The target is a YwqK family antitoxin of a toxin-antitoxin system from Planctomycetota, possibly a single domain of that protein.

Target sequence: MDAKWLDRDRIDTEIRTVDFSTLIYDHDFGIYCCHGEPFTGVSCGRHADGKLQSIVHHAEGQITGVSVAWYPNGQIKHYSEMHSDTLHGLHMEWANDGTKSTEQRYRRGELLTA

Starting antibody Fv, with VH and VL each numbered sequentially: VH: EVQLQQSGPVLVKPGASVKISCKASGYTRRRNIMHWVRQSNGKSLEWIGRIDAGNGETSYKHNFKDKASLTVDKSSSTAYMELHSLTSEDSAVYYCARNELSYWGQGTTLTVSS VL: QAVVTQESALTTSPGETVTLTCRSSTGLIIYLYGANWVQEKPDHLFTGLIAGSRTRIPGVPARFSGSLIGDKAALTITGAQTEDEAIYFCALHVNKKSVFGGGTKLTVL

All structures and binding effects described here are computed predictions, not measurements.

## Mutant 1: VL Ala51Tyr and Gly52Leu

The double mutant VL Ala51Tyr and Gly52Leu is classified as affinity-reducing in the prediction. In the template, here the starting design, framework residue Ala51 rests against target Tyr25, which Gly52 in CDR-L2 only grazes. Both larger side chains pack against Tyr25, and Tyr51 also reaches target His27.

The neighbours shift in response. VH Asn99 gains packing on His27 but loses a hydrogen bond to target Asp28, VH Glu100 stops packing on Tyr25, and VL Tyr31 leaves target Ser54. The added bulk may crowd an already occupied site, although neither mutation can be blamed alone. The template is unchanged.

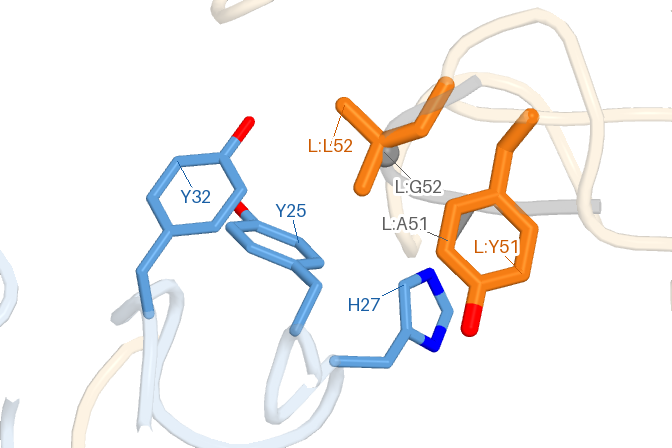
VL Ala51Tyr and Gly52Leu near target Tyr25, His27 and Tyr32, with old side chains in gray, new ones in orange and target residues in blue. Only one of the repeated predictions is pictured each time, with dashes for its possible hydrogen bonds; the text goes by what most predictions agree on, which may be fewer bonds.

## Mutant 2: VH Ile33Val

Relative to the template, VH Ile33Val is predicted to bind about the same. Neither side chain makes a lasting contact with the target from this CDR-H1 position, so removing one carbon plausibly matters little. A salt bridge appears elsewhere, between VL Lys97 and target Glu110, without evident benefit. Ile33 stays.

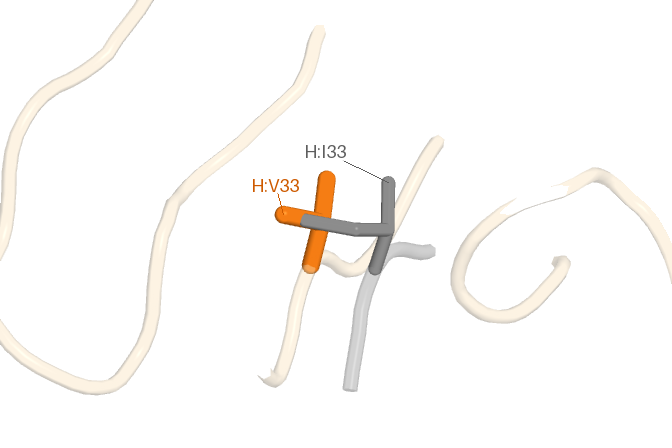
VH Ile33Val, with no target residue near enough to be drawn.

## Mutant 3: VL Asn95Thr

The modelled outcome of VL Asn95Thr is a loss of binding. Asn95, in CDR-L3, packs against target Leu87 and Gly109 and forms a hydrogen bond with the Leu87 backbone. Threonine keeps the packing but bonds to the Gly109 backbone instead. Elsewhere, VL Tyr31 gains contact with target Phe20, and VH Asn99 loses a hydrogen bond to target Asp28.

The shorter threonine may be unable to reach the partner that suits the asparagine amide, and the substitute bond does not appear to compensate. Asn95 is retained.

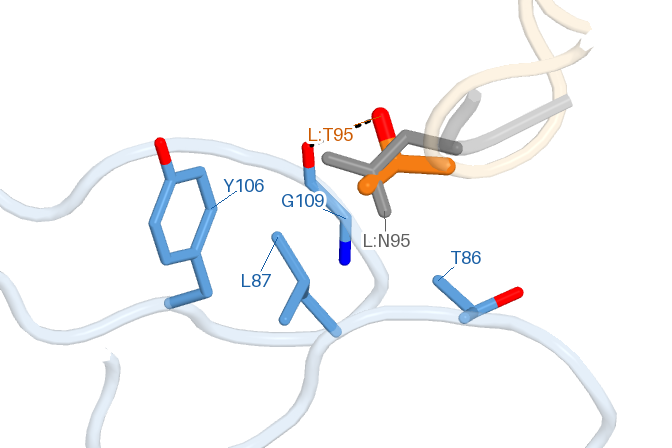
VL Asn95Thr beside target Thr86, Leu87, Tyr106 and Gly109.

## Mutant 4: VH Arg30Tyr

For VH Arg30Tyr, the computed verdict is inconsequential. Arg30 in CDR-H1 lies against target Phe29, and tyrosine does the same, suggesting that this contact needs no positive charge. VL Tyr31 meanwhile exchanges packing on target Ser54 for a hydrogen bond to target Gln53. The mutation is not adopted.

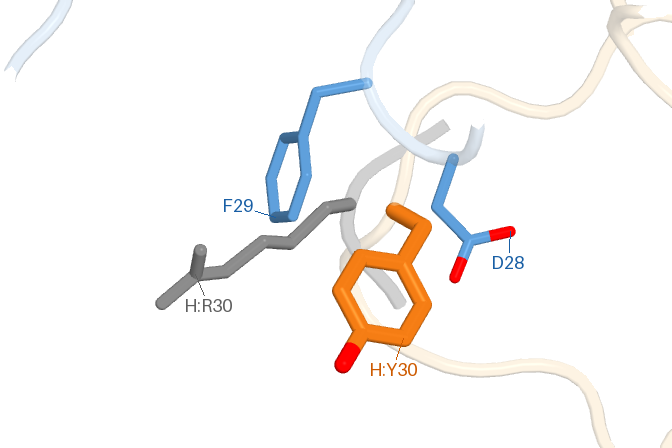
VH Arg30Tyr beside target Asp28 and Phe29.

## Mutant 5: VL Ile29Phe and Arg54Leu

The predicted effect of VL Ile29Phe with Arg54Leu on binding is favorable. In CDR-L1, Ile29 only brushes target His78, and the phenylalanine replacing it has no stable target contact in this model. In CDR-L2, Arg54 packs against target Phe20 and Ser21 and donates a hydrogen bond to the Phe20 backbone. Leucine gives up that bond but keeps the packing.

A nonpolar side chain may suit the Phe20 ring better than a charge that is costly to shield from water. The contacts do not establish this, however, and the pair must share the credit. Both mutations enter the template.

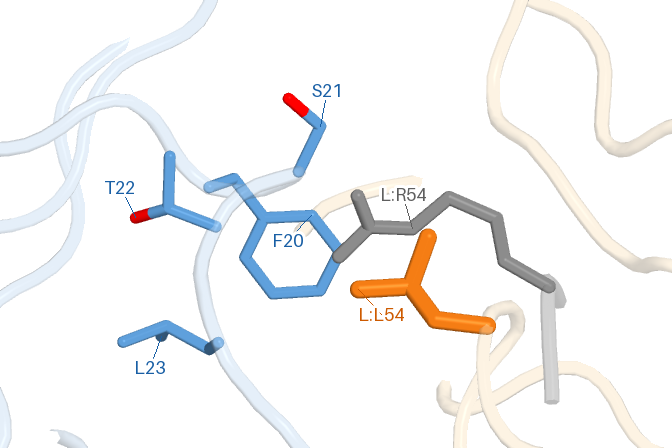
VL Arg54Leu beside target Phe20, Ser21, Thr22 and Leu23.

## Mutant 6: VL Gly34Lys

VL Gly34Lys is classified as strongly affinity-enhancing in the prediction. Gly34 in CDR-L1 has no side chain and makes only marginal contact with target Tyr32. Lysine packs against target Tyr25 and Asp85, forms hydrogen bonds with Tyr25 and the backbone of target Gly30, and makes a salt bridge with Asp85. VL Phe29 also settles against target Ser54 and Ala69.

Lysine appears to fill unused space with well-matched chemistry. Its long hydrocarbon stem can lie along an aromatic ring, while its amino group finds a negative charge and hydrogen-bond acceptors to replace the water it sheds. This mutant becomes the template.

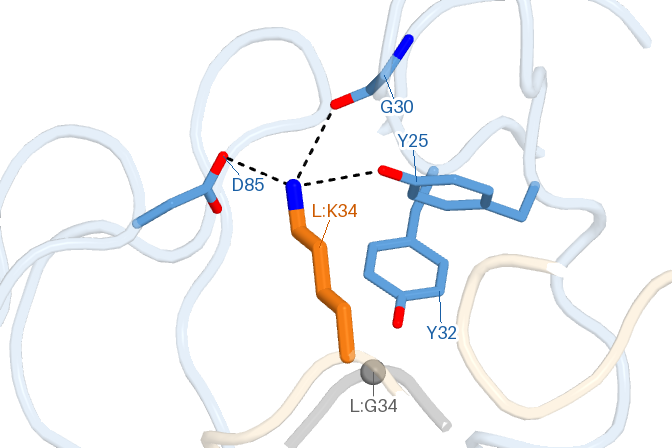
VL Gly34Lys among target Tyr25, Gly30, Tyr32 and Asp85.

## Mutant 7: VL Tyr31His

Compared with the new template, VL Tyr31His probably binds the same, according to the model. Tyr31 in CDR-L1 now packs against target Phe20 and Gly45. The smaller histidine ring keeps only Phe20, and neighbouring VL Leu32 loses contact with target His78. The lost contacts therefore seem to contribute little. Tyr31 stays.

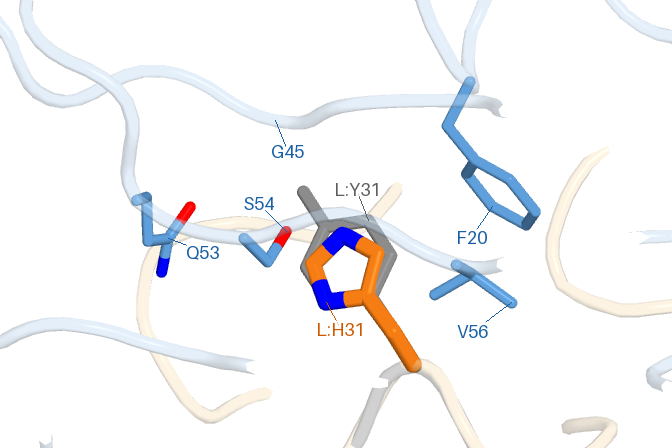
VL Tyr31His near target Phe20, Gly45, Gln53, Ser54 and Val56.

## Mutant 8: VL Ile57Val

The predicted outcome of VL Ile57Val is no real change in binding. Ile57 in CDR-L2 packs against target His27, which the shorter valine hardly reaches. Several other VH and VL residues surround His27, which may explain why this contact is dispensable. The template keeps Ile57.

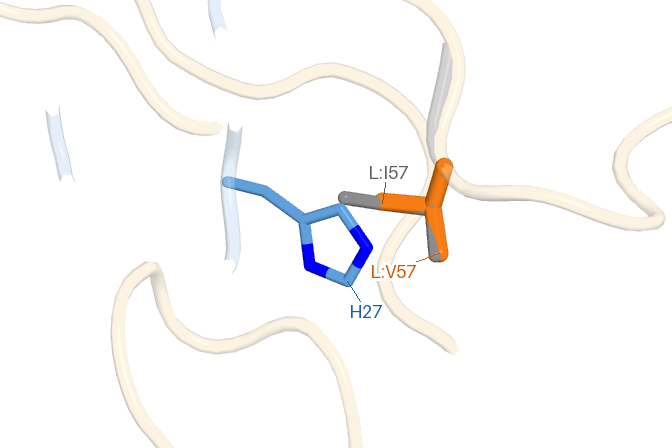
VL Ile57Val beside target His27.

## Mutant 9: VH Arg30Asn

The computed verdict on VH Arg30Asn is that it makes little difference. Asparagine packs against target Phe29 as arginine does, while VL Leu28 loses contact with target His91. Together with the tyrosine mutant, this suggests that VH position 30 tolerates charged, aromatic and small polar side chains alike. Arg30 remains.

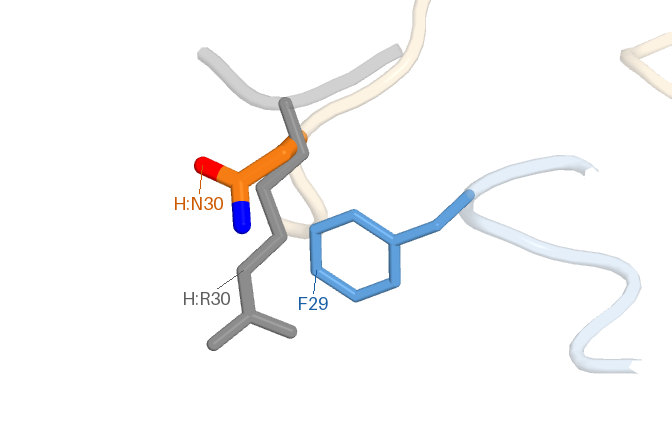
VH Arg30Asn beside target Phe29.

## Mutant 10: VL Asn95Phe

The modelled effect of VL Asn95Phe on binding is detrimental. Phenylalanine packs against target Thr86, Arg108 and Gly109, but loses both the packing on target Leu87 and the hydrogen bond to its backbone. VL Tyr31 regains contact with target Ser54.

Threonine and phenylalanine differ in size and polarity, yet both forfeit the Leu87 backbone bond and both fare worse. That bond is thus the likeliest reason for the preference for asparagine, which is again retained.

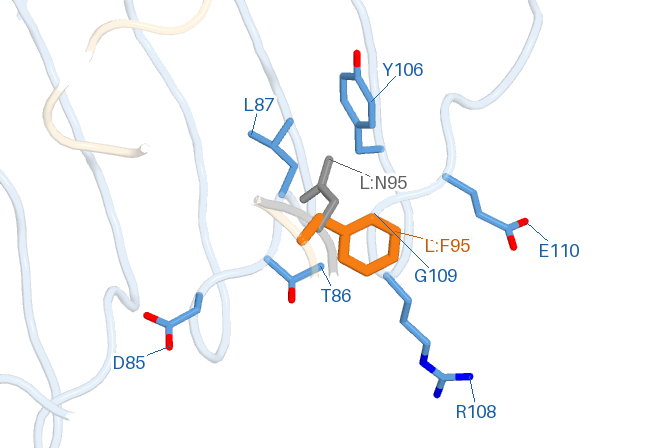
VL Asn95Phe near target Asp85, Thr86, Leu87, Tyr106, Arg108, Gly109 and Glu110.

## Mutant 11: VH Asn99Ser

VH Asn99Ser is classified as affinity-neutral in the prediction. Asn99 in CDR-H3 forms a hydrogen bond with target Asp28, whereas serine merely skims Asp28 and target His27. Elsewhere, VL Asp71 gains a salt bridge with target Lys77, and VL Leu28 leaves target His91.

Either the Asp28 bond is worth little or the new salt bridge offsets its loss. This cautions against attributing the declines in mutants 1 and 3 to that bond alone. Asn99 is kept.

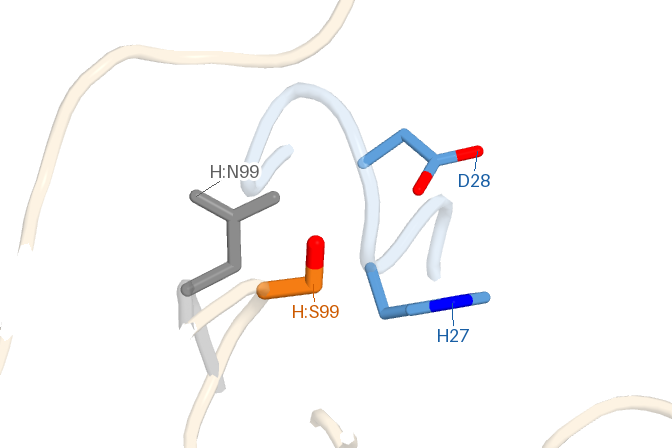
VH Asn99Ser beside target His27 and Asp28.

## Mutant 12: VL Gly27Arg and Lys96His

Against the template, VL Gly27Arg with Lys96His is expected to bind about equally well. Gly27 in CDR-L1 is only loosely in touch with target His78, His91 and Glu93, and arginine forms a salt bridge with Glu93. In CDR-L3, histidine turns the glancing contact of Lys96 with target Thr86 into a hydrogen bond.

New polar contacts can yield little when they must compete with water, which may be the case here. Opposing effects of the mutations are also possible. Neither is carried forward.

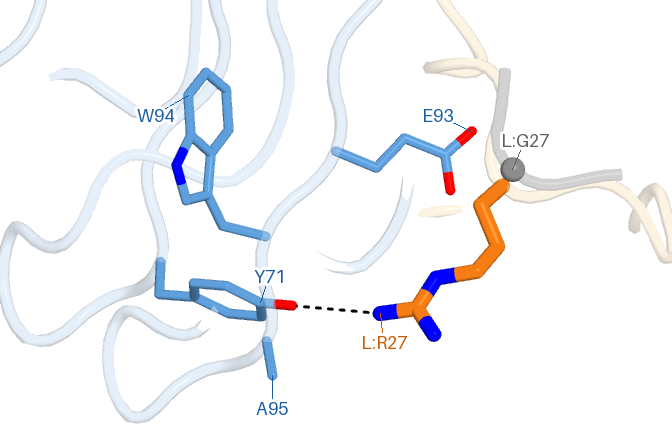
VL Gly27Arg near target Tyr71, Glu93, Trp94 and Ala95.

## Mutant 13: VL Gly27Gln

The computed outcome of VL Gly27Gln is essentially unchanged binding. Glutamine packs against target Glu93, which glycine scarcely contacts. As with the arginine-containing mutant, reaching this residue brings no evident reward, so filling a glycine site is not enough in itself. Gly27 stays.

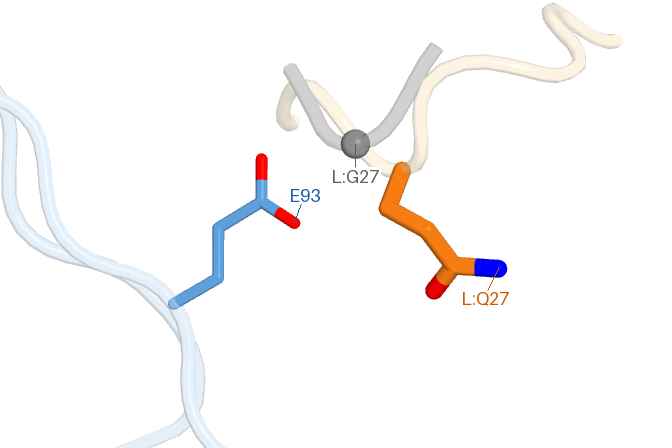
VL Gly27Gln beside target Glu93.

## Mutant 14: VH Tyr103Leu

For VH Tyr103Leu, the predicted verdict is inconsequential. Tyr103 in CDR-H3 packs against target His27, while leucine makes no persistent target contact. This echoes VL Ile57Val and suggests that a single packing partner of His27 can be spared. The template retains Tyr103.

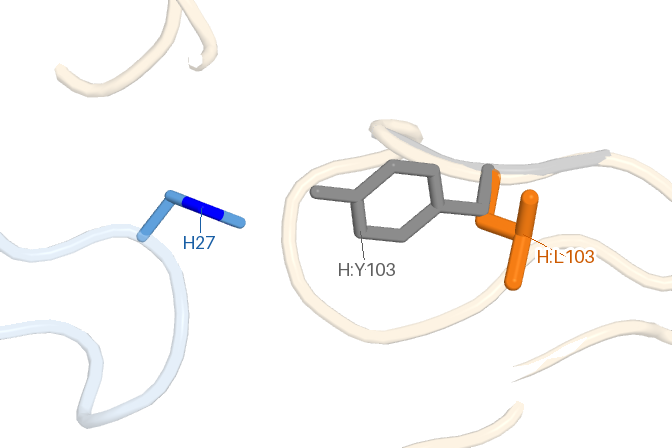
VH Tyr103Leu beside target His27.

## Mutant 15: VL Thr55Ile

The predicted effect of VL Thr55Ile on binding is strongly detrimental. Thr55 in CDR-L2 packs against target Tyr25 and forms a hydrogen bond with its backbone. Isoleucine packs against Tyr25 and target Ile24, but has no hydroxyl to make that bond. In addition, VL Lys34 loses its hydrogen bond to Tyr25 and its packing on target Asp85, and VH Tyr103 leaves target His27.

The threonine hydroxyl probably anchors the target strand in a position that also serves Lys34, so a small substitution disturbs a wider network. Thr55 is kept.

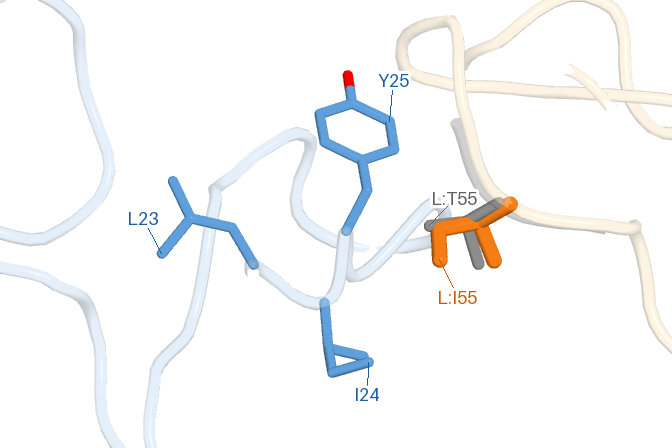
VL Thr55Ile beside target Leu23, Ile24 and Tyr25.

## What the predictions favor

The best design is mutant 6, which carries VL Ile29Phe, Gly34Lys and Arg54Leu. It is predicted to bind far better than the starting design, with a confidently modelled interface.

Final sequence: VH: EVQLQQSGPVLVKPGASVKISCKASGYTRRRNIMHWVRQSNGKSLEWIGRIDAGNGETSYKHNFKDKASLTVDKSSSTAYMELHSLTSEDSAVYYCARNELSYWGQGTTLTVSS VL: QAVVTQESALTTSPGETVTLTCRSSTGLFIYLYKANWVQEKPDHLFTGLIAGSLTRIPGVPARFSGSLIGDKAALTITGAQTEDEAIYFCALHVNKKSVFGGGTKLTVL

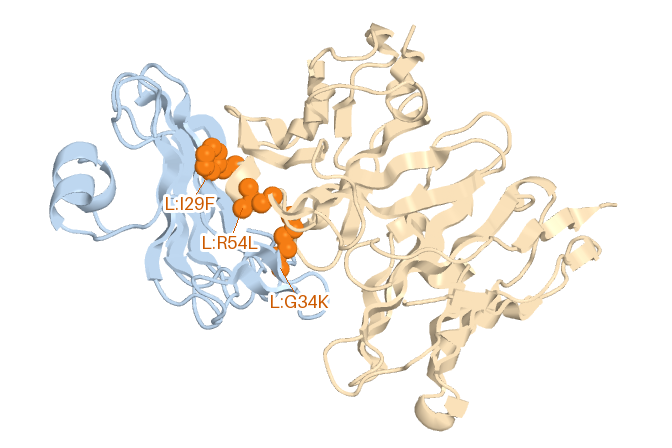
The final complex, with the target in pale blue, the binder in pale orange and the side chains that differ from the start as orange spheres.

The predictions favor a binder organized around target Tyr25 and Asp85. VL position 34 benefits from lysine, long enough to pack against Tyr25 and positively charged to pair with Asp85. Hydrogen bonds to the target backbone also appear important: the hydroxyl of VL Thr55 serves Tyr25, and the amide of VL Asn95 serves Leu87.

Nonpolar side chains are favored at VL 29 and 54, although they are tested only as a pair. In the final model, Phe29 lies against target Gln53, Ser54, Ala69 and His78, and Leu54 against target Phe20, Ser21 and Leu23. The substitutions tried at VH 30, 33, 99 and 103 and at VL 27, 31, 57 and 96 are tolerated but bring no predicted gain.

The changes to avoid are enlarging VL 51 and 52 together beside target Tyr25, and trading the backbone hydrogen bonds of VL Thr55 or Asn95 for other contacts.